Target, ATP synthase subunit delta from Eubacteriales (possibly a single domain): MTATTAKYVRVLWELNAPVEDLENAAQIYQESPELQRVLTDPSVYKEEKHAVVDRIFPEKKLQNFMKILCDYSDVEYLEEIVEEYKMYANEHQSVVNATLRYVTAPDDNQLEGIKKFLLEEFDAHQVELEMIRDERLVGGFVLTANGREWDWSISGRIRGMQEQLGMVQSHHAEV

Starting design, a 67-residue minibinder: GIDVDKYWKNVEDAVEEYKSGKDPEFSKQILRLIAIAFQDLLQSPKMDEETRKKLRELVDYIRKALQ

Backbone model:
């Protein structure tokens, strides 16, 4: 791994860049001689290279990365960068293992939000999420990860309200 | 493999930009480049048939817009 490649790999890692998006971009670049010509040609204005990148690649992070490569005349290293990033990610991947209990399964948007929350909360790069249907929940979700729990269920909200209001029916009662 | 569905929105936006008539020669050149790049990708022996079918549909969409 060269010093140039190492810098880009570190940037991609800090951005938590998806390996699949980078692999797809590298494949498109490798297999398109015309795209290679346009993005490496010093006579093509920077603004034109950026416009091509913005319209062919689907994601903002990927677009910004590709523009940086163009600006520094390093786009020719894209394949090497992606392969080294894959290797780096495999060696350094931090995984959060979590369990989500539910009555009504989360839709795709809710699931993506739960995974994003976990990635940010634990400063992780991957989530391994176990889905467990629990009909004893009235509704909502209970998320557990690394010994921590987020009780977003209706039952948890009712208990929180009872504790907050000092509703103690019996000193002996469980809460 | 390549997730072709992720590329549809950008391609559709580029086609609408071209149809709007704002900077039409530039927009046409961009769409032509995208079509060439994806056409070259279709020749890849590593691509599964479902992905190839989706990519061919995307290329056809661009080419119809350029007619």
């Amino acid at each position: 791994m060269t010093a140039t490649t190492a810098k880009y790999v570190r940037v991609l890692w800090e951005l938590n860049a998806p390996v699949e998006d980078l692999e797809n971009a590298a494949q498109i670049y490798q297999e398109s001689p015309e795209l290679q010509r346009v993005l490496t040609d010093p006579s093509v204005y920077k603004e034109e290279k950026h416009a091509v990148v913005d319209r062919i690649f689907p994601e903002k992070k990927l677009q910004n990365f590709m523009k940086i490569l163009c600006d520094y005349s390093d786009v020719e290293y894209l394949e090497e960068i992606v392969e080294e990033y894959k290797m780096y990610a495999n060696e350094h991947q931090s995984v959060v293992n979590a369990t989500l209990r539910y009555v009504t399964a989360p839709d795709d948007n809710q699931l993506e939000g739960i995974k994003k929350f976990l990635l940010e909360e634990f400063d992780a790069h991957q989530v391994e999420l176990e889905m467990i249907r629990d009909e004893r929940l009235v509704g909502g979700f209970v998320l557990t990860a690394n010994g921590r729990e987020w009780d977003w269920s209706i039952s948890g909200r009712i208990r929180g309200m009872q504790e907050q209001l000092g509703m103690v029916q019996s000193h002996h009662a469980e809460v | 493999g390549i997730d072709v569905d992720k590329y549809w929105k950008n391609v559709e936006d580029a086609v609408e930009e071209y149809k709007s008539g704002k900077d039409p020669e530039f927009s046409k050149q961009i769409l032509r480049l995208i079509a060439i790049a994806f056409q070259d990708l279709l020749q890849s022996p590593k691509m599964d048939e479902e992905t190839r079918k989706k990519l061919r549909e995307l290329v056809d969409y661009i080419r119809k817009a350029l007619q």

The target site is mostly helical. It offers a nonpolar patch formed by Ile28, Leu35, Val38, Ala51, Val52, Ile56 and Pro58, alongside polar residues including Asp21, Asn24, Gln27, Glu31, Glu34 and Arg55. The binder meets it mainly through helices 1 and 2.

All structures and binding effects described here, however plausible, are computed rather than measured. Each round mutates the current lead, initially the starting design, and is compared with it.

## Round 1: Y7F and I34F

Binder Tyr7, in helix 1, rests against target Ile28, Ile56 and Pro58, while binder Ile34, in helix 2, meets target Arg55. The predicted verdict on the pair is reduced binding, and both are dropped. No reliable bound structure emerges, so the lost hydroxyl and the added bulk both remain possible causes.

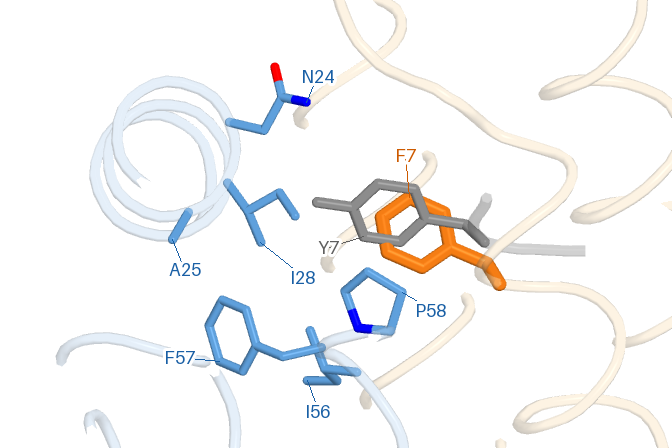
Y7F near target Ile28, Ile56 and Pro58, with the old side chain gray, the new one orange and target residues blue. Dashes in these pictures mark polar contacts in a single prediction; a bond that most other predictions lack is treated as absent in the text.

## Round 2: A37L and S44M

Binder Ala37, in helix 2, grazes target Ser32 and Ile56, and binder Ser44, in a loop, grazes target Gln27 and Glu31. Under these mutations, predicted affinity moves downward, and neither is kept. The variant cannot be placed with confidence; one or both larger side chains may lack room.

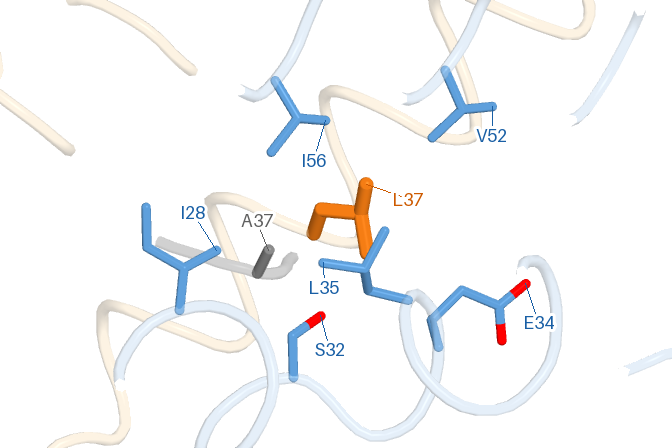
A37L near target Ser32, Leu35 and Ile56.

## Round 3: N10G

Binder Asn10, in helix 1, hydrogen-bonds to the backbone of target Phe57. The predicted call is that N10G greatly enhances binding, and this variant becomes the current lead.

Gly10 only brushes target Arg55. Elsewhere, the backbone of binder Gly1 gains hydrogen bonds to target Glu20 and Asn24, while binder Ile2 leaves target Gln27. Glycine usually destabilizes a helix, so the gain suggests that removing the side chain lets the binder settle into a better position.

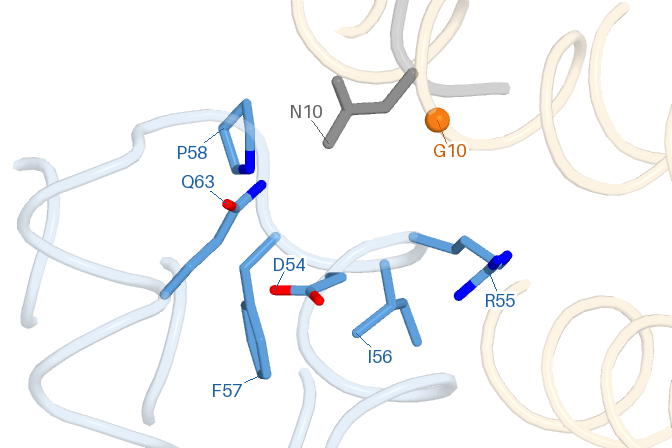
N10G near target Arg55, Phe57 and Pro58.

## Round 4: G10Y and I36N

Binder Gly10 lightly touches target Arg55, and binder Ile36, in helix 2, lies against target Glu34. The computed verdict is greatly reduced binding, so the current lead stands.

Tyr10 contacts target Arg55 and Pro58 and hydrogen-bonds to the latter's backbone, while Asn36 still meets target Glu34. Binder Leu33 and Asp40 gain contacts, but Ile2 and Leu41 lose some. The ring may shift the binder unfavorably, although its effect cannot be separated from that of I36N.

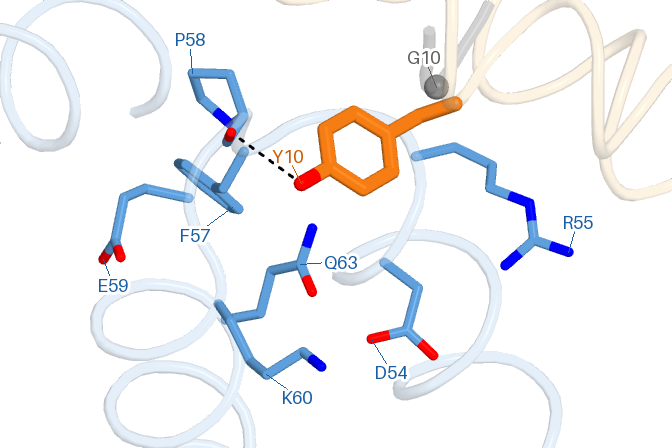
G10Y near target Arg55 and Pro58.

## Round 5: K6Y

In the current lead, Lys6 of helix 1 lies against target Pro58. Under K6Y, modelled affinity moves sharply downward, and lysine stays. No dependable complex is obtained, but a neutral, rigid ring plausibly suits the nearby target acids Asp21 and Glu59 less well than a flexible cation does.

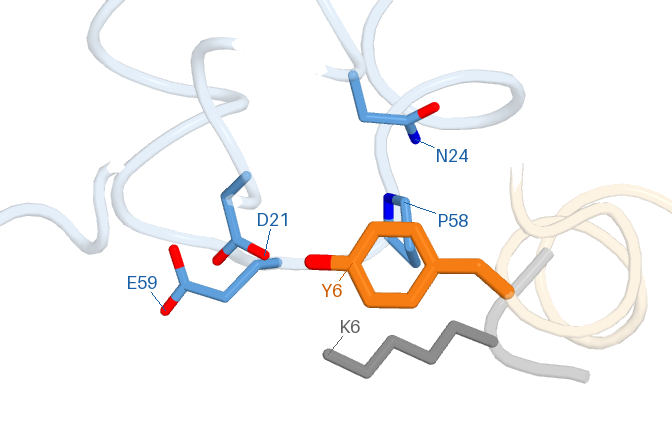
K6Y near target Asp21, Pro58 and Glu59.

## Round 6: L41T

Binder Leu41, in helix 2, contacts target Gln27 and Ile28. The prediction is that L41T enhances binding, and it is carried forward.

Thr41 only skims target Gln27, Ile28 and Glu31. Binder Ile2 and Ala37 now reach target Gln27 and Leu35, respectively, and binder Asp40 hydrogen-bonds to target Ser32, while binder Gly1 loses its bond to target Glu20. The benefit may come from these surrounding adjustments.

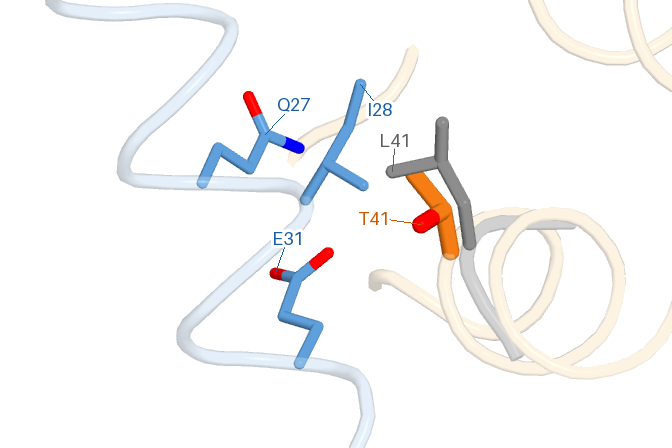
L41T near target Gln27, Ile28 and Glu31.

## Round 7: Y7L

Binder Tyr7 sits against target Ile28, Ile56 and Pro58. The predicted verdict on Y7L is much weaker binding, and tyrosine is retained. The bound arrangement is uncertain, but leucine probably cannot span this patch as the longer, flat tyrosine does.

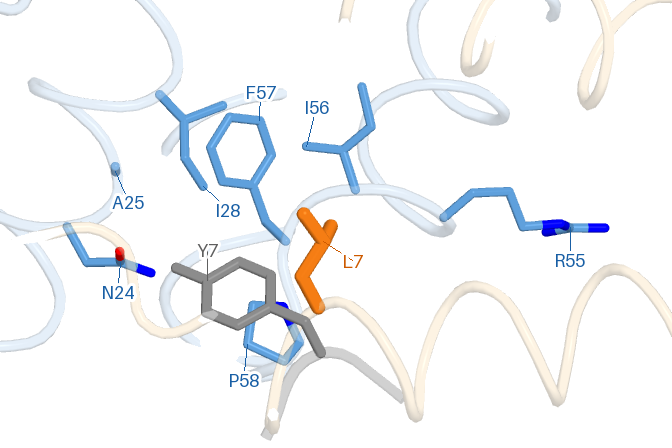
Y7L near target Ile28, Ile56 and Pro58.

## Round 8: F26N

Binder Phe26, in helix 2, covers target Glu48 and Ala51. Under F26N, expected affinity moves downward, and the mutation is discarded. Asn26 makes no lasting target contact, and binder Ser44 loses a hydrogen bond to target Gln27, although binder Tyr7 picks up target Phe57. Lost aromatic packing is the likely cost.

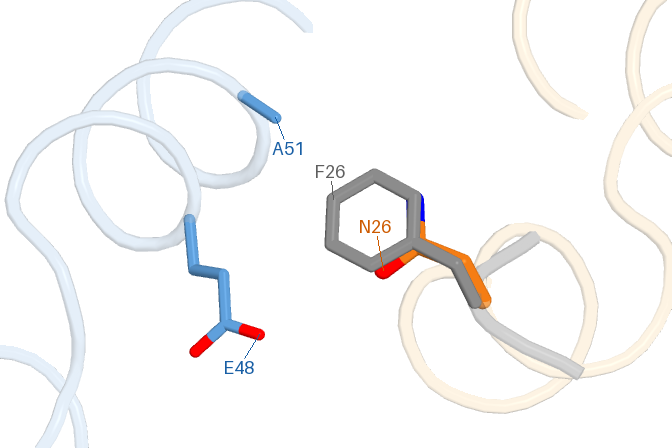
F26N near target Glu48 and Ala51.

## Round 9: D40N

Binder Asp40, in helix 2, touches and hydrogen-bonds to target Ser32. The computed call is that D40N enhances binding, and it joins the current lead.

Asn40 hydrogen-bonds to target Glu34 and the backbone of target Glu31, while binder Ile2 and Ala37 lose the contacts gained in round 6. The amide probably helps by removing a negative charge near these glutamates and supplying a hydrogen-bond donor.

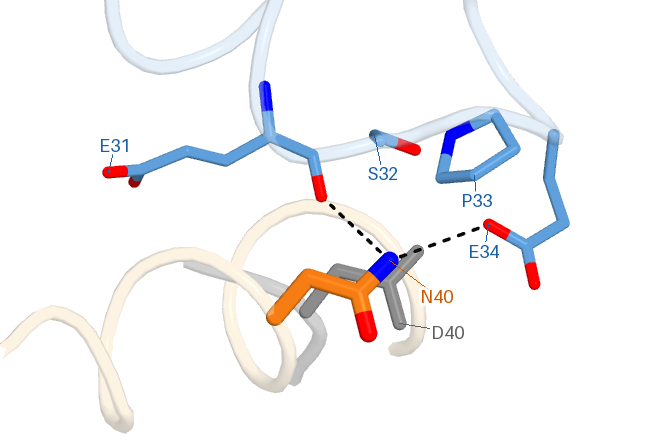
D40N near target Glu31, Ser32 and Glu34.

## Round 10: I2M and E17D

Binder Ile2, in the N-terminal loop, contacts target Asn24, and binder Glu17, in helix 1, forms a salt bridge with target Arg55. The predicted verdict is improved binding, and both mutations are kept.

Met2 and Asp17 preserve those interactions. Binder Asn40 now also rests against target Glu31, while binder Tyr7 loses target Ile56. These contacts do not explain the gain, and neither mutation can be credited alone.

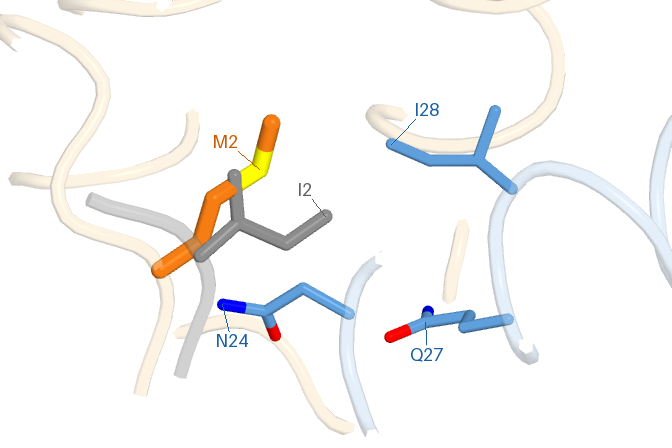
I2M near target Asn24, Gln27 and Ile28.

## Round 11: T41L

Binder Thr41 now contacts target Ile28, and T41L restores the starting residue. Under this mutation, predicted affinity hardly moves, so threonine stays. Leu41 meets target Gln27 instead, and the advantage of threonine in round 6 appears to depend on the surrounding sequence.

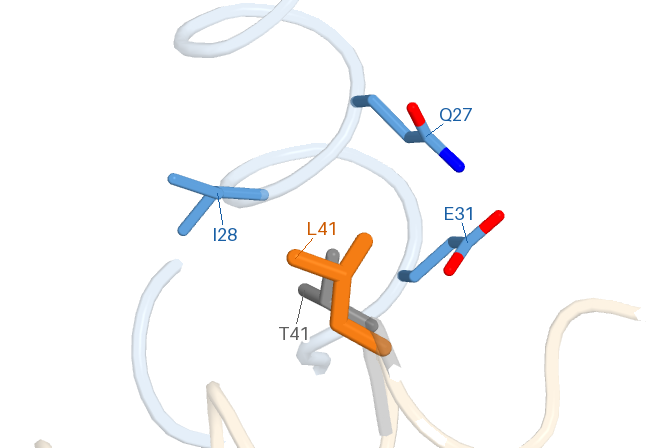
T41L near target Gln27, Ile28 and Glu31.

## Round 12: A14D

Binder Ala14, in helix 1, lies against target Arg55. The prediction is that A14D greatly reduces binding, and alanine is kept. Aspartate could in principle pair with arginine, but no trustworthy bound structure results. The spot may be too tight for a larger, charged group.

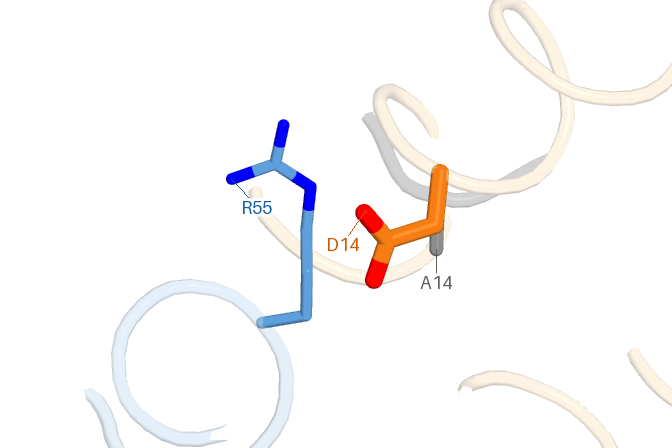
A14D near target Arg55, with the variant laid onto the current lead's pose.

## Round 13: K6R

Binder Lys6 forms a salt bridge with target Asp21 and touches target Pro58. The computed verdict on K6R is essentially unchanged binding, and lysine remains. Arg6 reproduces both interactions, which, together with K6Y, suggests that a long, positive side chain is what matters.

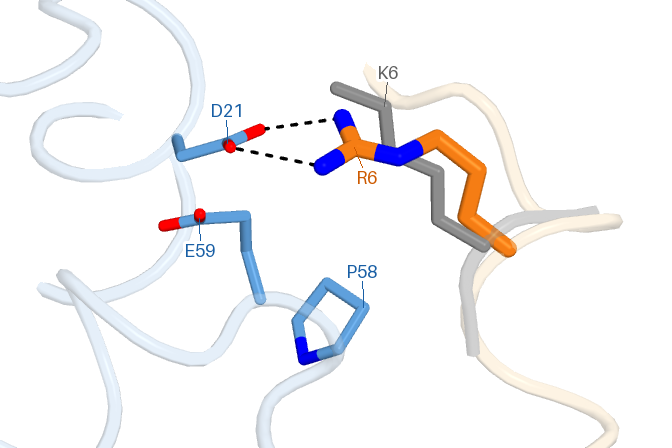
K6R near target Asp21, Pro58 and Glu59.

## Round 14: Y7W and T41S

Binder Tyr7 contacts target Ile28 and Pro58, and binder Thr41 meets the same Ile28. Under the pair, modelled affinity moves downward, and neither is adopted.

Trp7 spreads across target Asn24, Ile28, Ile56, Phe57 and Pro58. Binder Ser41 and Ser44 hydrogen-bond to target Glu31, and binder Phe38 reaches target Ile28. The added contacts leave the decline unexplained, and either mutation could be responsible.

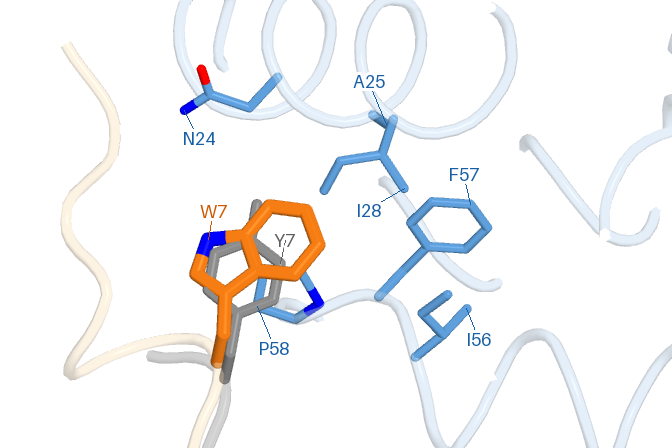
Y7W near target Asn24, Ile28, Ile56, Phe57 and Pro58.

## Round 15: A14L

The methyl group of binder Ala14 rests on target Arg55. The predicted call is that A14L sharply reduces binding, and the current lead stands. The variant has no reliable placement. Since nonpolar leucine and charged aspartate both fare poorly, size is the likely constraint.

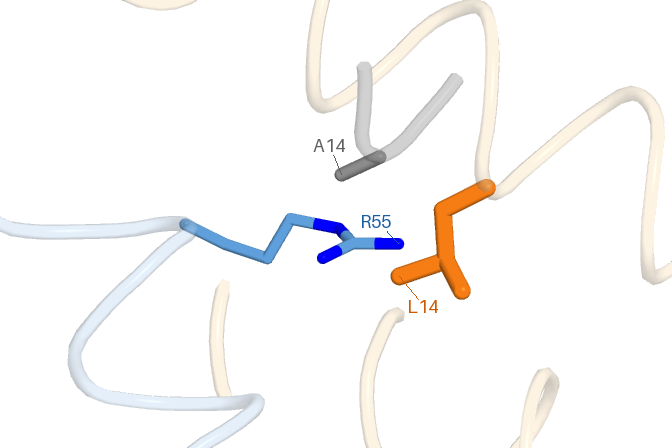
A14L near target Arg55.

## Final design and target preferences

The best design is the round 10 variant, which carries I2M, N10G, E17D, D40N and L41T. Its interface is modelled with confidence, and its predicted binding is far better than that of the start.

Final sequence: GMDVDKYWKGVEDAVEDYKSGKDPEFSKQILRLIAIAFQNTLQSPKMDEETRKKLRELVDYIRKALQ

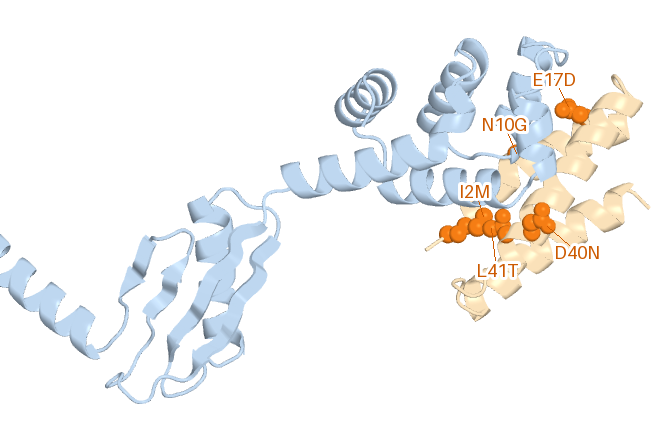
The final complex, with the target pale blue, the binder pale orange and side chains that differ from the start as orange spheres.

The predictions favor a nonpolar face on binder helix 2. Phe26 covers target Glu48 and Ala51, and Leu33 meets target Glu34, Leu35, Val38 and Val52. Binder Ile30, Ile34, Ile36 and Phe38 complete the face, although of these residues only Phe26 is varied alone. Near target Glu31, neutral Asn40 is preferred to an acid, while binder position 41 accepts threonine or leucine.

On binder helix 1, the predictions favor lysine or arginine at position 6 for target Asp21, tyrosine at 7 for target Ile28 and Pro58, and glycine at 10. Alanine at 14 and an acid at 17 engage target Arg55.

They argue against enlarging binder positions 10 and 14, placing tyrosine at 6, or giving up the rings at 7 and 26. Close fit and compatible charge appear to matter more here than additional contacts.